Mutations in a minibinder against a response regulator receiver protein

The target was a response regulator receiver protein from Campylobacterales.

Target sequence: MKKILIFENEYADHEPAFKAINLLSFDNQLQITQYNTSQELTNISNIDAYDAIIIDIDLSLKSHKDGFGIIQDIDTFNKDVLKKVMVLTGSSKVEEKLIEQGYDIRVAIKPIDIDQIADMLKDILK

Starting binder sequence: SEVERRFQKEYKKVKEKIDKMPKDGEEYDSLSKALEYLARQTFDRNGTVSDEELEKILNQLRKMKKVLQ

A model of the two together, with the target as the first chain:
Amino acid sequence: MKKILIFENEYADHEPAFKAINLLSFDNQLQITQYNTSQELTNISNIDAYDAIIIDIDLSLKSHKDGFGIIQDIDTFNKDVLKKVMVLTGSSKVEEKLIEQGYDIRVAIKPIDIDQIADMLKDILK
Amino acid sequence: SEVERRFQKEYKKVKEKIDKMPKDGEEYDSLSKALEYLARQTFDRNGTVSDEELEKILNQLRKMKKVLQ
């Protein structure tokens, strides 16, 4: 059982895709935890409990931090955890912004391609 | 097209099996949501799905059918 953390404020729209990924590519062995906001991760050290982290960059204004802020907090806490991170976004400009900030992080563009996401997760999870 | 006909045939078979499952179970929820995703890829694209893309989706649908066996 691998533990996946997802930051996504519109998860209900994407849950069918993640159910398909889990069923078809992981034999339902993924344990998914989902947060709408950055502050739902109450202590950054809790990130260590997860085998992969999926971050939607464009979290709602109710979130104290957007996805870039979450990535920066992970970097400050433990840069090696960034190896477990992938980004999910509707914006084609996010990858360029991550590169400008010095990050080499996997980016998937919405709408979700379940084969692409599964391949990225397999790479993270080995 | 032929690919569209095969997809509709397989979709119906999978949906019928899922519809017979206990509706209050986690397995039903997972399978019905996965099928919902696959249907969105074909029905919500306003007829722009190529035969190649539809073959890819059909292969995923066949994997779902195998899980239901």

All structures and binding effects described here were computed, and none was measured.

Design 1 changed binder lysine 33 to tyrosine. Predicted binding verdict: worse than the parent, the starting sequence. Lys33, on helix 2, had lain against target Glu15, Pro16 and Lys19 and formed a salt bridge with Glu15. The variant could not be placed reliably, perhaps because neutral tyrosine cannot make that bridge.

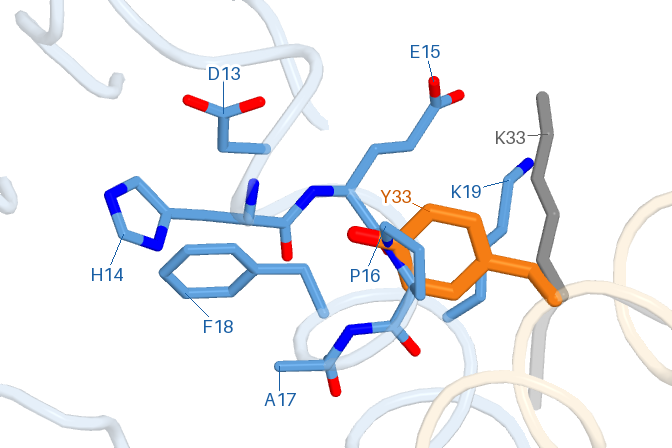
Lysine 33 to tyrosine, overlaid on the parent's pose near target Glu15, Pro16 and Lys19, with the old side chain gray, the new one orange and target residues blue. Each close-up shows one of several predicted models, with close polar atoms joined by dashes; the description keeps to bonds found in a majority of the models.

When design 2 changed serine 30 to threonine and tyrosine 37 to histidine, predicted binding went down sharply. Binder Ser30 had only grazed target Lys19, whereas Tyr37, also on helix 2, had covered target Pro16, Ala17, Ala20 and Ile114 and hydrogen-bonded to the backbone of Ile112 and Ile114. No dependable pose emerged, and the smaller, more polar histidine seemed the likelier cause.

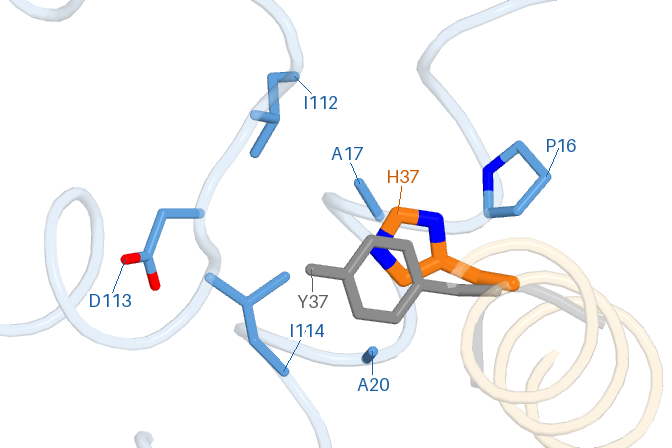
Tyrosine 37 to histidine, overlaid on the parent's pose near target Pro16, Ala20, Ile112 and Ile114.

With aspartate 29 to glutamine and methionine 64 to tryptophan, design 3 was expected to form its complex far less readily. Binder Asp29 had paired with target Lys19, and Met64, on helix 3, had rested on target Leu23 and Leu24. Lost charge or added bulk could have been responsible, but the pose was too uncertain to tell.

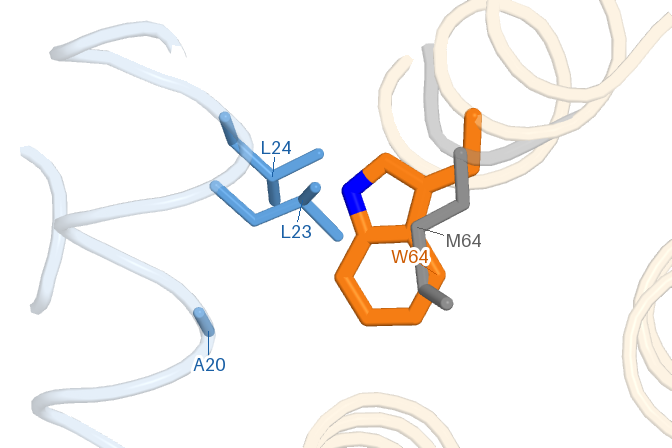
Methionine 64 to tryptophan, overlaid on the parent's pose near target Ala20, Leu23 and Leu24.

In design 4, the predicted effect of tyrosine 37 to histidine and methionine 64 to phenylalanine was strongly negative. The mutations removed the broadly contacting tyrosine and put a rigid ring where a flexible chain had met target Leu23 and Leu24. No convincing binding mode remained.

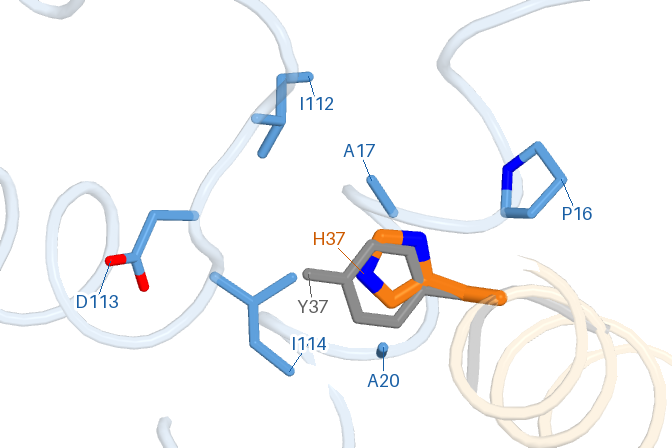
Tyrosine 37 to histidine, with target Pro16, Ala17, Ala20 and Ile114.

Design 5, lysine 33 to histidine and glutamate 36 to tyrosine, was set against the parent, and its modelled binding was far inferior. Both original residues had touched target Pro16. Histidine, being mostly neutral, would probably replace lysine poorly opposite target Glu15, though there was no trustworthy pose to check.

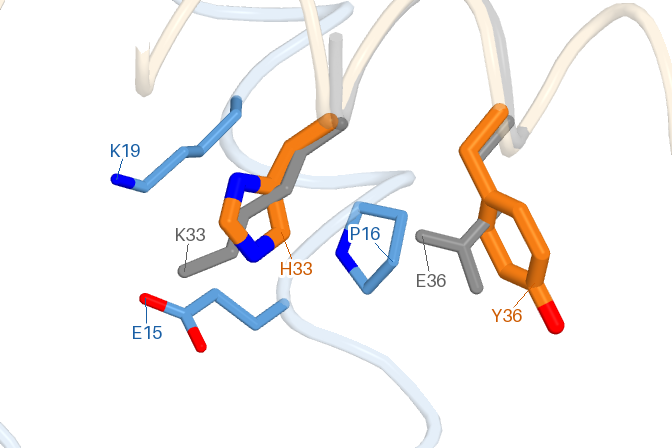
Lysine 33 to histidine and glutamate 36 to tyrosine, with target Glu15, Pro16 and Lys19.

Design 6 changed glutamate 10 to aspartate and valine 67 to leucine. Predicted binding verdict: improved. Binder position 10, on helix 1, made no lasting target contact in either form. Position 67, on helix 3, met target Leu23 before and after, and the longer leucine may have fitted that nonpolar side chain more snugly, although neither mutation was tested alone. Both were carried forward in the new parent.

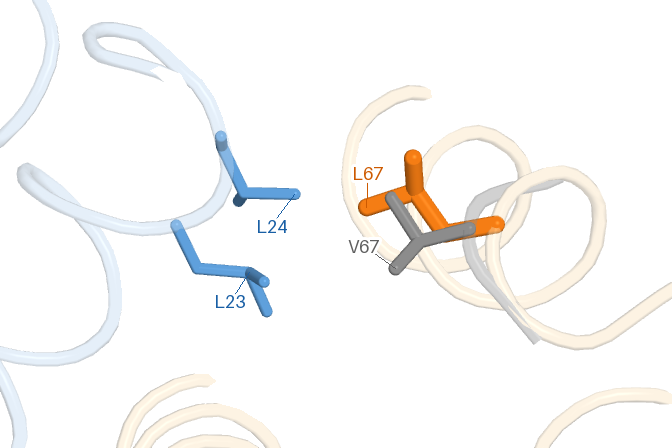
Valine 67 to leucine, with target Leu23 and Leu24.

When design 7 changed alanine 34 to methionine and tyrosine 37 to valine, predicted binding fell steeply. Binder Ala34 had sat against target Ala20, where methionine may not have had room. Valine also lacked the reach and hydroxyl with which Tyr37 had bonded to the backbone of target Ile112. The variant had no reliable placement.

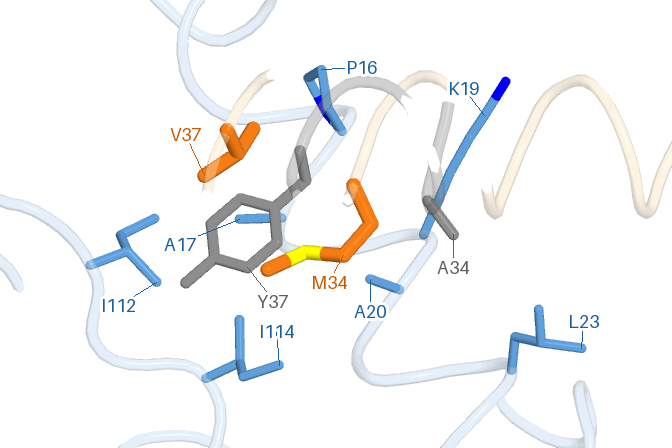
Alanine 34 to methionine and tyrosine 37 to valine, with target Pro16, Ala20, Ile112 and Ile114.

With leucine 31 to glycine and lysine 33 to tyrosine, design 8 was predicted to form its complex less readily. Gly31, lacking a side chain, gave up most of the contact with target Leu23 and may have loosened helix 2. Tyr33 kept lysine's packing partners but lost the bridge to target Glu15. Gains elsewhere, including a bridge from binder Lys56 to target Asp115, apparently did not compensate.

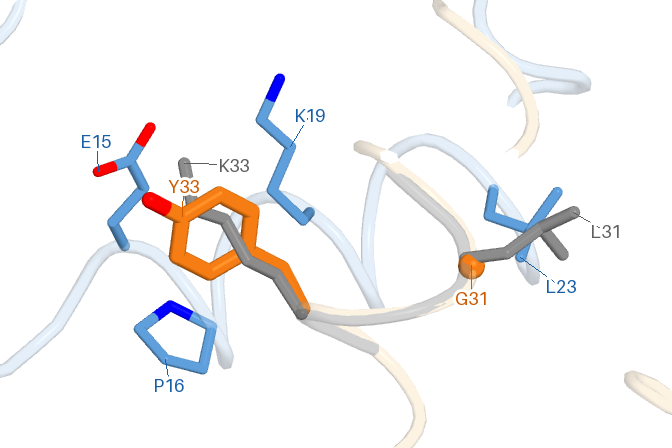
Leucine 31 to glycine and lysine 33 to tyrosine, with target Glu15, Pro16, Lys19 and Leu23.

In design 9, the computed effect of serine 30 to threonine and lysine 33 to leucine was strongly negative. Binder Ser30 had only brushed target Lys19 and Asn28, so suspicion fell on the charge lost opposite target Glu15, but the unresolved pose left this open.

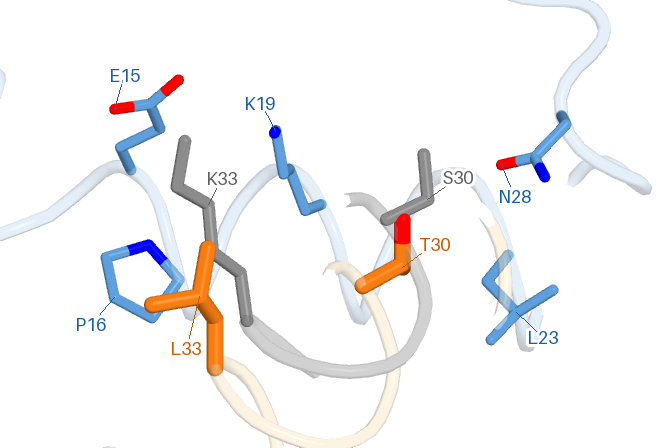
Serine 30 to threonine and lysine 33 to leucine, with target Glu15, Lys19 and Asn28.

Design 10, aspartate 29 to serine and lysine 33 to arginine, was compared with the parent, and its predicted binding was far inferior. Arg33 kept the bridge to target Glu15 but no longer lay against Pro16, while Ser29 lost the bridge to target Lys19. Retaining a positive charge at 33 was not enough in this combination.

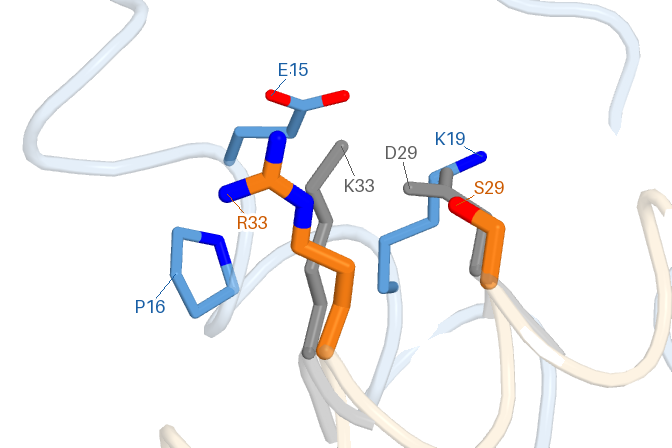
Aspartate 29 to serine and lysine 33 to arginine, with target Glu15, Pro16 and Lys19.

Design 11 changed glutamate 36 to aspartate and glutamine 60 to isoleucine. Predicted binding verdict: worsened. Asp36 made fuller contact with target Pro16. On helix 3, Ile60 met target Ile114 instead of Leu24 and could not keep glutamine's hydrogen bond to target Asp115, a plausible cost. Binder Met64 also lost its packing against target Leu23.

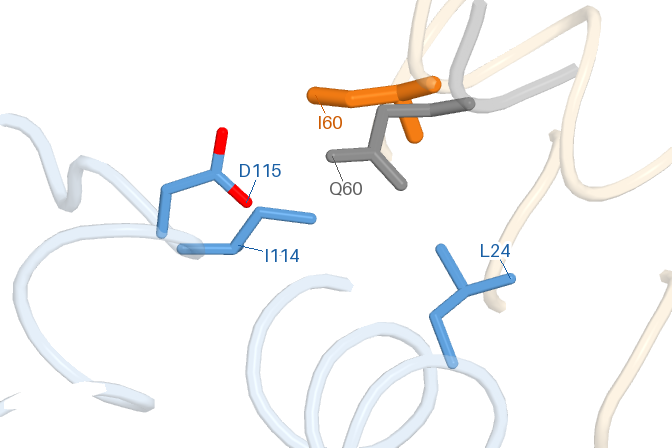
Glutamine 60 to isoleucine, with target Leu24, Ile114 and Asp115.

When design 12 changed only tyrosine 37 to histidine, predicted binding dropped sharply, and no credible pose remained. This mutation was therefore damaging by itself. Histidine was probably too short and polar to cover the target's nonpolar patch around Ala20 and Ile114 while reaching the Ile112 backbone.

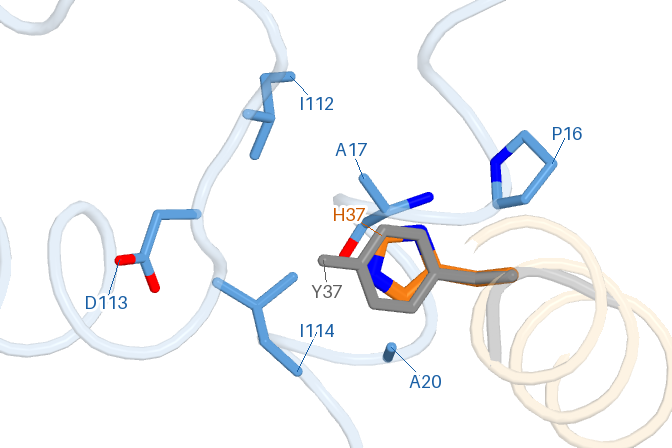
Tyrosine 37 to histidine, overlaid on the parent's pose near target Ala17, Ala20, Ile112 and Ile114.

With lysine 33 to leucine and tyrosine 37 to phenylalanine, design 13 was expected to form its complex much less readily. Both positions kept their packing partners, but the bridge to target Glu15 and the hydrogen bond to target Ile112 disappeared, as did binder Asp29's bridge to target Lys19. This suggested that packing could not stand in for the polar contacts.

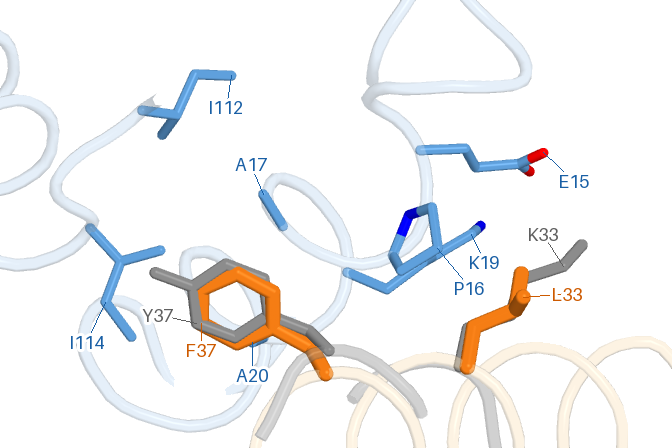
Lysine 33 to leucine and tyrosine 37 to phenylalanine, with target Glu15, Pro16, Ile112 and Ile114.

In design 14, the predicted effect of serine 30 to aspartate and leucine 31 to phenylalanine was positive. Where serine had made only glancing contact, Asp30 formed a salt bridge with target Lys19 and a hydrogen bond with Asn28. Phe31 kept the contact with target Leu23, offering a broader nonpolar face. Either could have helped. Binder Gln60 shifted from target Leu24 to Ile114, and binder Met64 eased off target Leu23. This design became the parent.

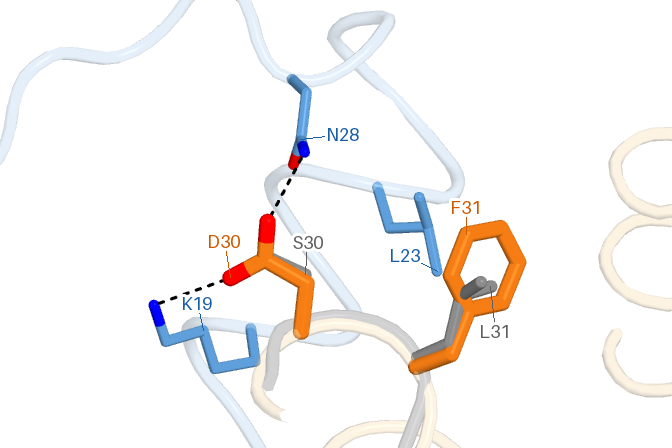
Serine 30 to aspartate and leucine 31 to phenylalanine, with target Lys19, Leu23 and Asn28.

Design 15, phenylalanine 31 to alanine and lysine 63 to methionine, proved inferior to that parent in modelled binding. Met63 settled against target Leu24, which lysine had only skimmed, but Ala31 no longer reached target Leu23. The bonds from binder Asp29 to target Lys19 and binder Asp30 to target Asn28 also went. As in design 8, shrinking position 31 appeared costly.

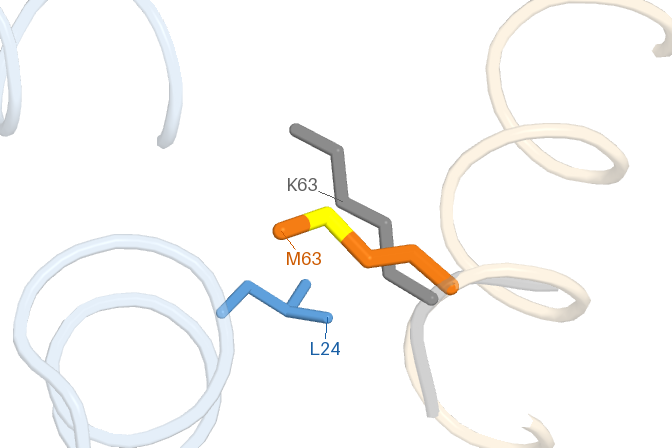
Lysine 63 to methionine, with target Leu24.

Design 16 changed valine 14 to leucine and lysine 33 to leucine. Predicted binding verdict: much worse. Binder position 14, on helix 1, had no persistent target contact either way. Leu33 lay against target Glu15, Pro16 and Lys19, but the salt bridges from binder positions 33 and 29 were lost. That seemed the likelier cause, though an effect of Leu14 on the fold was not excluded.

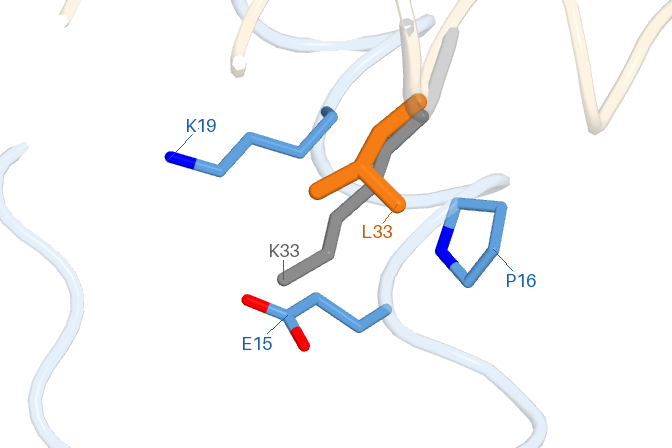
Lysine 33 to leucine, with target Glu15, Pro16 and Lys19.

When design 17 changed methionine 64 to leucine, predicted binding went up. In the parent, Met64 only grazed target Leu23 and Leu24, whereas Leu64 sat against Leu24. The branched, less flexible side chain probably suited this nonpolar surface better, and the gain came despite the loss of binder Asp29's bridge to target Lys19. The mutation was carried forward.

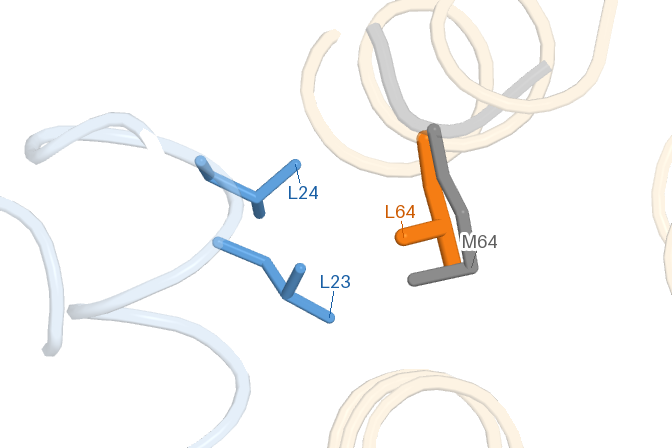
Methionine 64 to leucine, with target Leu23 and Leu24.

With aspartate 30 to lysine, design 18 was predicted to form its complex less readily. Lys30 lay along target Leu23 and Asn28 but lost the bridge to Lys19 and the hydrogen bond to Asn28. Binding was expected to weaken even though binder Asp29 regained its bridge to target Lys19, which supported an acidic residue at 30.

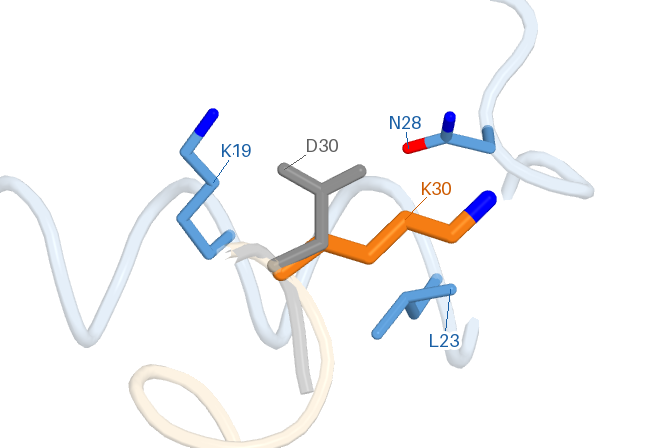
Aspartate 30 to lysine, with target Lys19, Leu23 and Asn28.

Design 17 was the best overall, with a confidently modelled interface and predicted binding far better than the start. It carried Asp10, Asp30, Phe31, Leu64 and Leu67 as its changed residues.

Final binder sequence: SEVERRFQKDYKKVKEKIDKMPKDGEEYDDFSKALEYLARQTFDRNGTVSDEELEKILNQLRKLKKLLQ

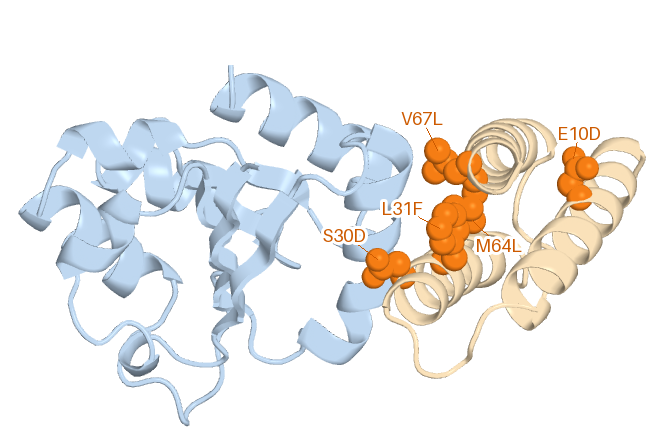
The final complex, with the target pale blue, the binder pale orange and side chains that differ from the start as orange spheres.

The predictions favored a binder presenting helices 2 and 3. On helix 2, they favored tyrosine at 37, to cover target Pro16, Ala17, Ala20 and Ile114 and bond to the Ile112 backbone, with lysine at 33 opposite target Glu15 and aspartate at 30 opposite target Lys19 and Asn28. Target Leu23 and Leu24 were best served by sizeable nonpolar side chains, here phenylalanine at 31 and leucine at 64 and 67. The best design also kept small Ala34 against target Ala20, Lys56 paired with target Asp113, and Gln60 bonded to target Asp115. The predictions disfavored histidine at 37 and lysine at 30. Every other design that replaced Lys33 or Tyr37, shrank position 31 or put an aromatic ring at 64 also lost ground, though most of those carried a second mutation.